The target is the mosquito (Culicidae) NADH dehydrogenase [ubiquinone] 1 alpha subcomplex subunit 2: MRLSLLRAARLSPALKELRVHLCQTGEESKGVREFVSSQYAALKRDNPKLPILIRECSGVQPRLWARYEMGKEKSVSLTNAAAADVAKHIAQLGQ

The starting design is an antibody Fv: VH: EVQLEESGGGLVTPGGSLRLSCAASGYTFGVYIDSWVRQTPEKRLEWVAFIINLFNLISYPDTVKGRFTISRDDAKNTLYLQMSSLQSEDTAMYYCTRVVKESDDYWGRGTTLTVSS VL: QAVVTQESALTTSPGETVTLTCRSSTGAVTESNYANWVQEKPDHLFTGLIGATNERAAGVPVRFSGSLIGGKAALTITGAQTEDEAIYFCALDYDLPTVFGGGTKLTVL

A model of the two together, with the target as the first chain:
């Protein structure tokens, strides 16, 4: 039995892409970096066909983008978000 | 459609412990957020715990952190709130909620906790 | 820390449009605050109306709509009905903590 059939809490198929912008060193992105290091692999494993783009840029304010059907997008600031806050945002946008 | 039913409320003396249960009927596929929310005697609503079925993410406000523990038994489709070191300020009607699809916010009818000497 | 403020009471009449507001002590309300609106009727009957600022819950009448107006979250009832008499709570997310407003008692005369 495939792991994805057993217990995957999958993000909605309406969600077509996630993009995470963060600074590789800035304090404002610390929680986003912690989320990526601890949760990205599992998130991608459970959602193998969902593009999840991680963009590190010096000095960027961290932000999460969600793209849906028909070009609709939503975004939320991740400035000073803790790793758990990032996870909650992804869960909300992927419902 | 989801229906939620709380149970386990009662009268407890300060310092006591109690576990609340929330039975969910109907299955929810995908990501959902389960919460305990309480309404105080002053009619204020306060969030006291959530658990997300993605990441097994659990969180509490500082007012209950270390005293309350949320958990879920997926086989029984049941949410729990284990409460310890109860104080008079914890007196409230406790509701469980489930949010799906960002906007479908289901609420139970609540169970009463009274902390009094 | 954050305080969410709502009107304590509003009165309207059947057929009129009324708007309830939800203000944050920390600044303008944005889509990142995932404003949601919940209706309380007797006896302790809570119904979710709006989530994520403007997403109407399944089964909620179209006369209820959510928006951001002037840096506040807003719940608008277009063509109020007598059964809309209730207490309406808003909630705003601040990263992890969700903070509820004090509720608005809407009277429909």
């Amino acid at each position: 039995m495939r792991l994805s059939l057993l217990r995957a809490a999958r993000l909605s198929p309406a969600l077509k892409e996630l993009r995470v912008h963060l600074c590789q060193t800035g304090e404002e992105s610390k929680g986003v970096r912690e989320f990526v290091s601890s949760q990205y692999a599992a998130l991608k494993r459970d959602n193998p066909k969902l593009p999840i783009l991680i963009r590190e840029c010096s000095g960027v304010q961290p932000r999460l983008w969600a793209r849906y059907e028909m070009g609709k997008e939503k975004s939320v600031s991740l400035t000073n978000a803790a790793a758990a806050d990032v996870a909650k945002h992804i869960a909300q946008l992927g419902q | 459609e989801v229906q939620l039913e709380e149970s386990g409320g009662g009268l407890v003396t300060p310092g006591g412990s109690l576990r609340l249960s929330c039975a969910a009927s109907g299955y929810t596929f995908g990501v959902y957020i389960d919460s305990w929310v309480r309404q105080t005697p002053e009619k204020r609503l306060e969030w006291v715990a959530f658990i997300i079925n993605l990441f097994n993410l659990i969180s509490y406000p500082d007012t209950v952190k270390g005293r309350f523990t949320i958990s879920r038994d997926d086989a029984k489709n049941t949410l729990y709130l284990q409460m310890s070191s109860l104080q008079s300020e914890d007196t409230a009607m406790y509701y469980c909620t489930r949010v799906v699809k960002e906007s479908d916010d289901y609420w139970g009818r609540g169970t009463t906790l009274t902390v009094s000497s | 820390q954050a305080v969410v403020t709502q009107e304590s009471a509003l009165t309207t009449s059947p057929g009129e449009t009324v708007t309830l507001t939800c203000r944050s002590s920390t600044g303008a309300v944005t889509e990142s605050n995932y404003a949601n609106w919940v209706q309380e009727k007797p006896d302790h009957l809570f119904t979710g109306l709006i989530g994520a600022t403007n997403e109407r819950a399944a089964g909620v009448p179209v006369r209820f709509s959510g928006s951001l107006i002037g840096g506040k979250a807003a719940l608008t009832i277009t063509g109020a009905q007598t059964e809309d008499e209730a207490i309406y709570f808003c909630a705003l997310d601040y990263d992890l903590p969700t903070v509820f407003g004090g509720g608005t008692k809407l009277t429909v005369l």

The site centres on the target's helix from Ala84 to Leu93. Around it lie a second helical surface (Phe35, Gln39, Leu43), a strand (Lys74 to Ser77), a loop (Ala8 to Leu11) and the terminal Gln95. Antibody residues are marked VH or VL and numbered sequentially along each chain; unmarked residues belong to the target. All structures and outcomes here are computed, and none has been measured.

The first variant, VL Y34L, makes predicted binding much weaker than in the starting design. VL Tyr34, in CDR-L1, rests against Val76, His89 and Gln92 and hydrogen-bonds to His89. Leucine has neither the ring nor the hydroxyl, which may be why no reliable pose emerges.

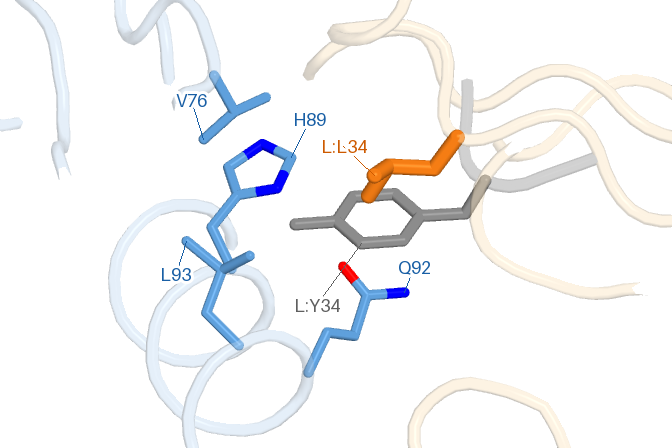
VL Y34L beside Val76, His89, Gln92 and Leu93, with the old side chain gray, the new one orange and target residues blue. Here and below, any dashes link polar atoms that lie close in one sampled model; only those that persist from model to model count as bonds in the text.

With VH V99I, predicted binding is essentially unchanged, and the starting design remains the current lead. Both side chains leave this CDR-H3 position's backbone hydrogen bond to Gln95 in place, so the extra carbon seems to add little.

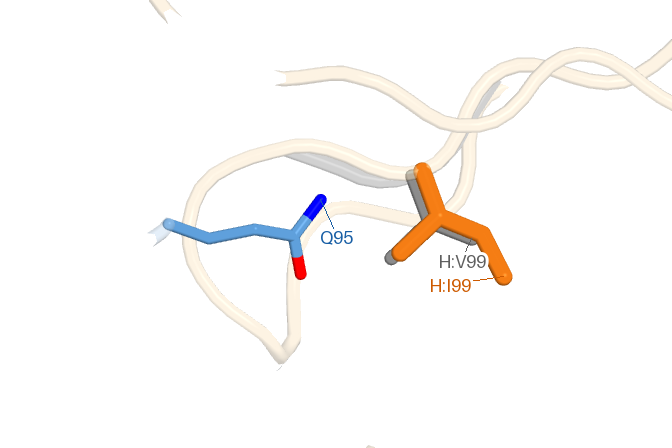
VH V99I next to Gln95.

Under VH L54I/F55R/E102I, the modelled interaction gets much weaker. In CDR-H2, VH Leu54 contacts Ala9, Leu11 and Ala91, while VH Phe55 lies against Phe35, Gln39, Leu43, Ala87 and Ile90. VH Glu102, in CDR-H3, forms a salt bridge with Lys74. The variant has no dependable pose. Putting a charge on a mostly nonpolar patch and removing a salt bridge could both hurt, but their effects cannot be separated.

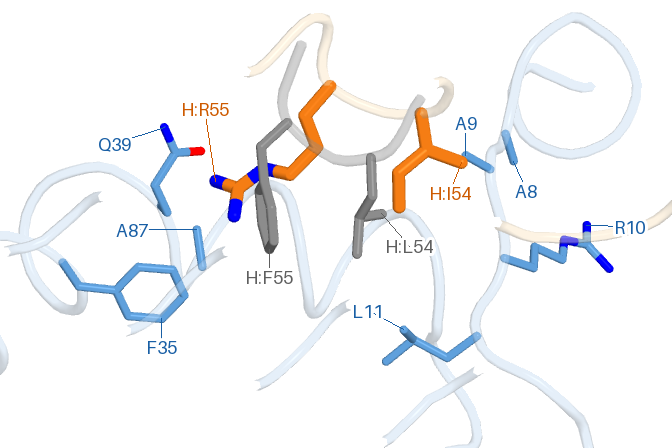
VH L54I/F55R overlaid on the earlier pose, near Ala9, Leu11, Phe35, Gln39 and Ala87.

VH L57V weakens predicted binding. In CDR-H2, VH Leu57 touches Ala84, Ala87 and Lys88; the shorter valine keeps the alanines but no longer reaches the lysine. Other contacts shift too, with VL Thr98 gaining a hydrogen bond to Lys88 and VL Leu96 leaving Ala84. Leucine's reach appears useful here.

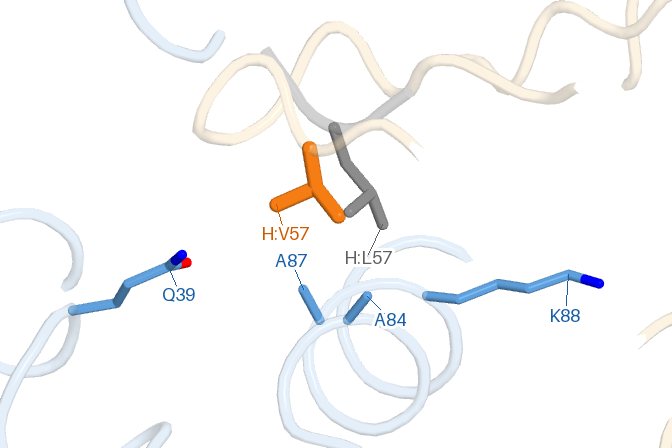
VH L57V with Ala84, Ala87 and Lys88.

For VH F55I/L57V/V100T, predicted binding is weaker, and the pose is uncertain. The variant removes the broadly contacting ring of VH Phe55, shortens VH Leu57 and adds polarity at VH Val100, which only grazes Gln95. VH L57V is unfavorable alone, so the cost of the other two is unknown.

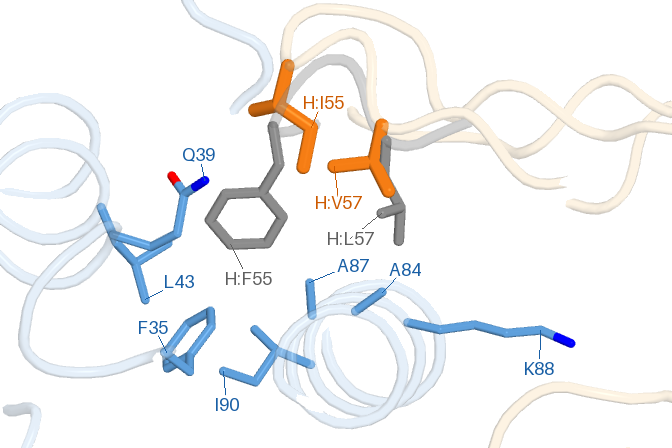
VH F55I/L57V superimposed on the earlier pose, among Phe35, Leu43, Ala87 and Lys88.

VL S32N strengthens the modelled interaction and becomes the current lead. In CDR-L1, VL Ser32 touches Val76 and hydrogen-bonds to the backbone of Ser77. Asparagine keeps both contacts and also packs against Ser77. Its larger amide plausibly fits the strand more closely, although a few contacts with Ala84 and Lys88 are lost elsewhere.

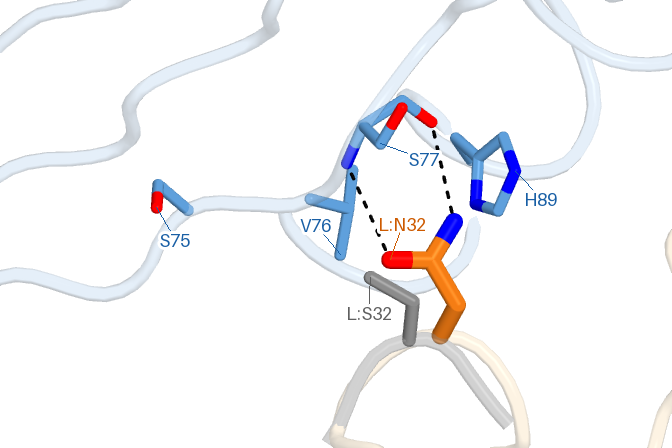
VL S32N alongside Ser75, Val76 and Ser77.

At the same position, VL N32D leaves predicted binding much weaker, with no trustworthy pose. Aspartate resembles asparagine in shape, but it is charged and cannot donate a side-chain hydrogen bond. Serine and asparagine both can, which suggests that the Ser77 backbone prefers a neutral donor.

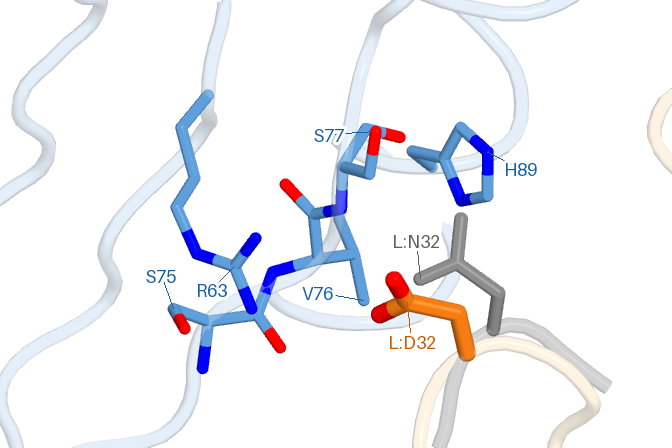
VL N32D placed on the earlier pose, near Arg63, Val76 and Ser77.

The modelled interaction gets much weaker with VH Y32R. VH Tyr32, in CDR-H1, only brushes Gln95, yet the arginine variant cannot be placed reliably. So slight a contact does not explain the loss.

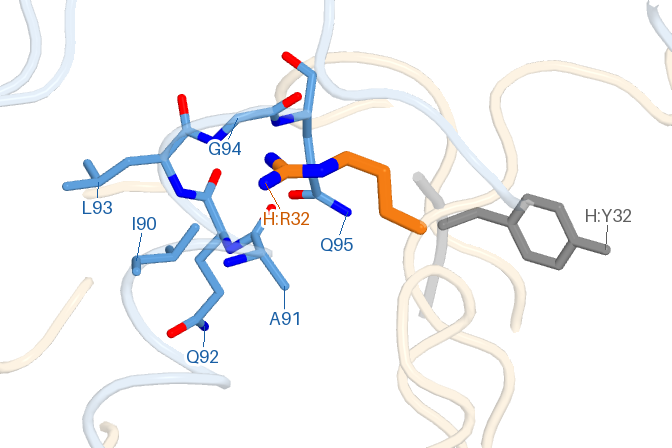
VH Y32R overlaid on the earlier pose, with the target from Ile90 to Gln95.

VH G30R makes predicted binding much weaker. VH Gly30, also in CDR-H1, sits at the fringe of Ala9 and Arg10. Arginine could crowd that loop, repel Arg10 or restrict a backbone that needs glycine's freedom; without a credible pose, these remain possibilities.

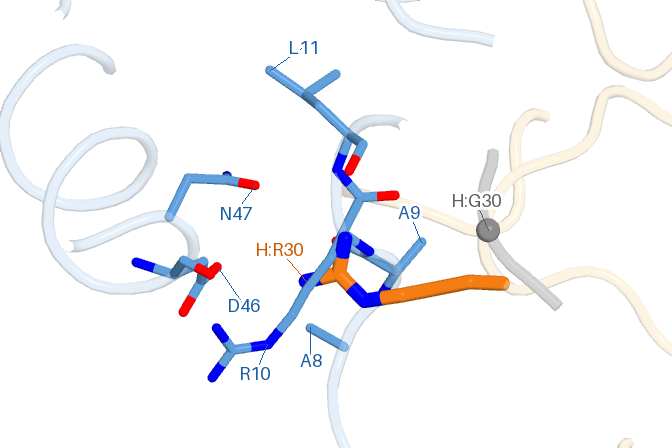
VH G30R set onto the earlier pose, beside Ala9, Arg10 and Leu11.

With VH N53I, the modelled interaction gets much weaker and the pose becomes unreliable. VH Asn53 makes only glancing contact with Ala9, which explains little. A branched, nonpolar side chain may suit this part of CDR-H2 poorly.

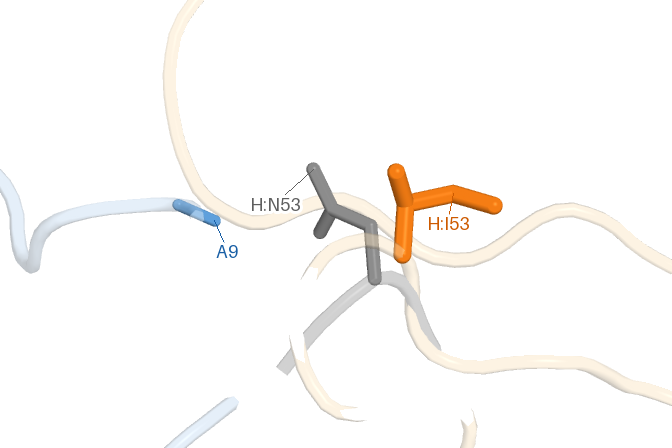
VH N53I superimposed on the earlier pose, next to Ala9.

Predicted binding is much weaker for VH F55Y, which adds just a hydroxyl. The VH Phe55 ring occupies the patch formed by Phe35, Gln39, Leu43, Ala87 and Ile90, and tyrosine yields no convincing pose. The patch probably lacks room or a polar partner for the hydroxyl.

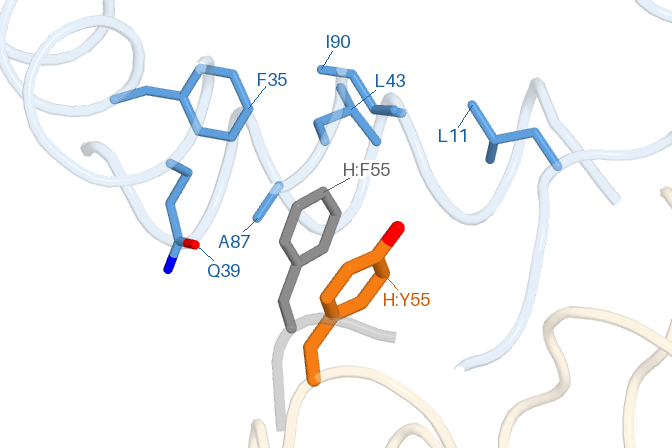
VH F55Y laid over the earlier pose, amid Phe35, Gln39, Leu43, Ala87 and Ile90.

VL Y34A gives weaker predicted binding. VL Tyr34 hydrogen-bonds to His89 and packs against it and Gln92, whereas alanine holds no lasting target contact. The backbone hydrogen bond from VL Leu96 to Lys88 also disappears, so the ring may help seat the neighbouring loop.

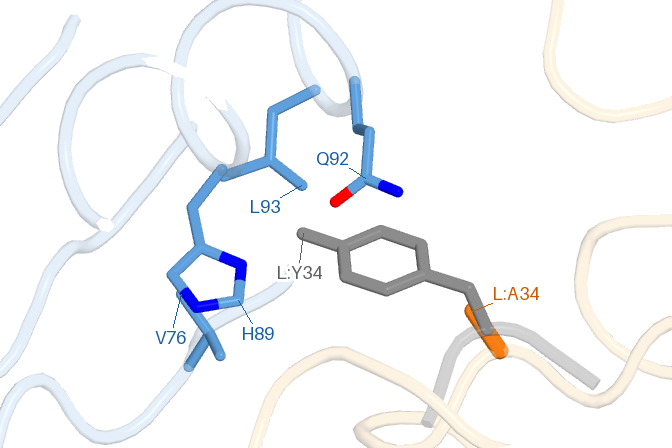
VL Y34A with Val76, His89, Gln92 and Leu93.

After VH V31T/L57I/V100H, the modelled interaction is much weaker, with no well-defined pose. Threonine adds polarity where VH Val31 meets Leu11, Ala91 and Gln95. Isoleucine moves the branch point of VH Leu57 beside Lys88, and histidine enlarges the peripheral VH Val100. Any of the three could be responsible.

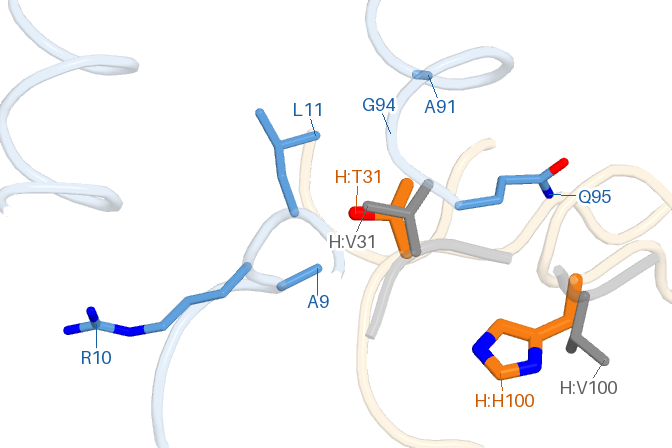
VH V31T/V100H overlaid on the earlier pose, near Leu11, Ala91 and Gln95.

VH Y32R/N53S/V99K makes predicted binding stronger, and all three substitutions join the current lead. Their own contacts hardly change: VH Arg32 skims Gln95, VH Ser53 skims Ala9, and VH Lys99 keeps the backbone hydrogen bond to Gln95. Nearby, VH Ile52 trades Ala91 for Lys88, VH Leu54 gains Ile90 and VH Phe55 gains Ala8, while VH Glu102 loses its hydrogen bond to Gln95. A subtle reseating of CDR-H2 may account for the gain, but no single substitution can be credited. VH Y32R alone is strongly unfavorable, so its effect evidently depends on context.

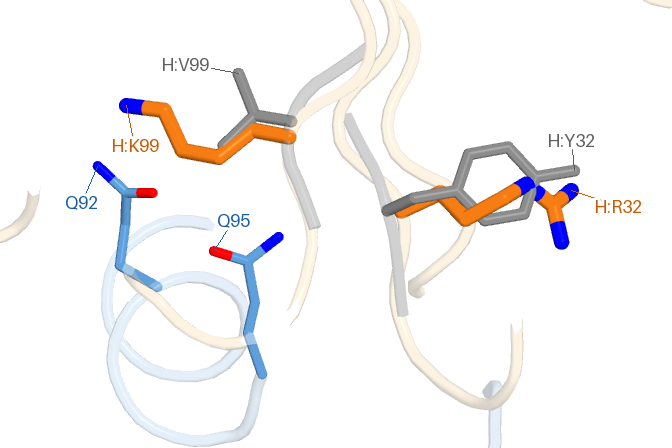
VH Y32R/V99K beside Gln92 and Gln95.

The modelled interaction gets stronger with VL D95K, which is carried into the current lead. In CDR-L3, VL Asp95 holds a negative charge close to Asp85. Lysine gives up a hydrogen bond to His89 and makes one to the backbone of Asn80, while retaining the Asp85 packing and the backbone bond to Lys88. VH Val31 also gains a backbone hydrogen bond to Gln95. Relief of charge repulsion and the reach to Asn80 are the likely benefits.

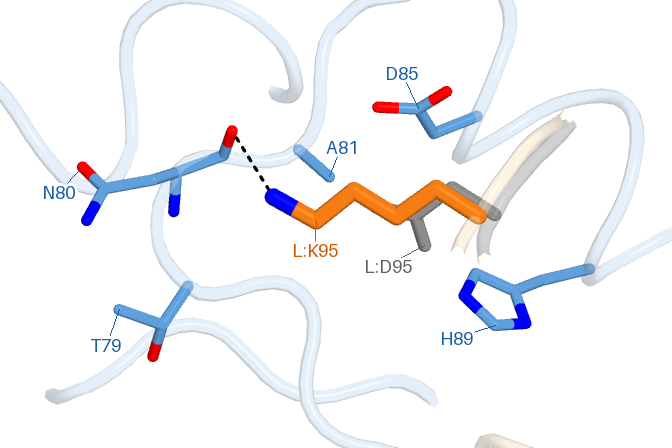
VL D95K near Asn80, Asp85 and His89.

VL Y34T leaves predicted binding much weaker. In the current lead, VL Tyr34 hydrogen-bonds to His89 and packs against His89, Gln92 and Leu93; threonine scarcely reaches Gln92. Taken with leucine and alanine, this suggests that the position needs the long aromatic side chain, and that a hydroxyl on a short one is no substitute.

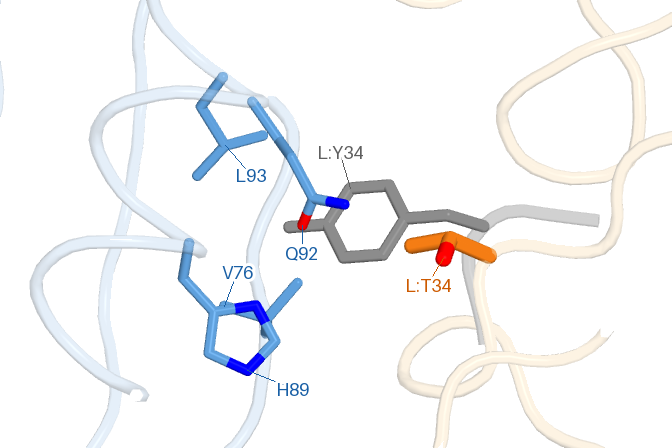
VL Y34T with Val76, His89, Gln92 and Leu93.

The best design overall carries VH Y32R/N53S/V99K and VL S32N/D95K. Its modelled interface is confident, and its predicted binding is much stronger than that of the starting design.

Its sequence is: VH: EVQLEESGGGLVTPGGSLRLSCAASGYTFGVRIDSWVRQTPEKRLEWVAFIISLFNLISYPDTVKGRFTISRDDAKNTLYLQMSSLQSEDTAMYYCTRKVKESDDYWGRGTTLTVSS VL: QAVVTQESALTTSPGETVTLTCRSSTGAVTENNYANWVQEKPDHLFTGLIGATNERAAGVPVRFSGSLIGGKAALTITGAQTEDEAIYFCALDYKLPTVFGGGTKLTVL

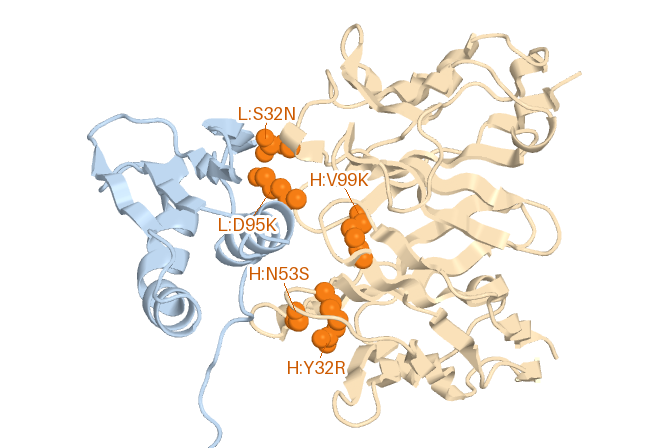
The whole final complex, with the target pale blue, the binder pale orange and side chains that differ from the start as orange spheres.

Against this target, the predictions favor two aromatic anchors: phenylalanine at VH 55 on the patch around Phe35 and Leu43, and tyrosine at VL 34 against His89. They favor leucine at VH 57 along the central helix, a neutral amide at VL 32 by the Ser77 backbone, and lysine over aspartate at VL 95 near Asp85. The best design also retains nonpolar packing from VH Val31, Phe50, Ile52 and Leu54 and from VL Leu96. Salt bridges join VH Glu102 and VL Glu55 to Lys74, and VL Asp93 to Lys88. None of these retained residues is tested alone.

The predictions disfavor a smaller residue at VL 34, a hydroxyl on the VH 55 ring, valine at VH 57, aspartate at VL 32, arginine at VH 30 and isoleucine at VH 53. Arginine at VH 32 is favored only in company with VH Ser53 and VH Lys99, so even lightly contacting positions are best judged together with their neighbours.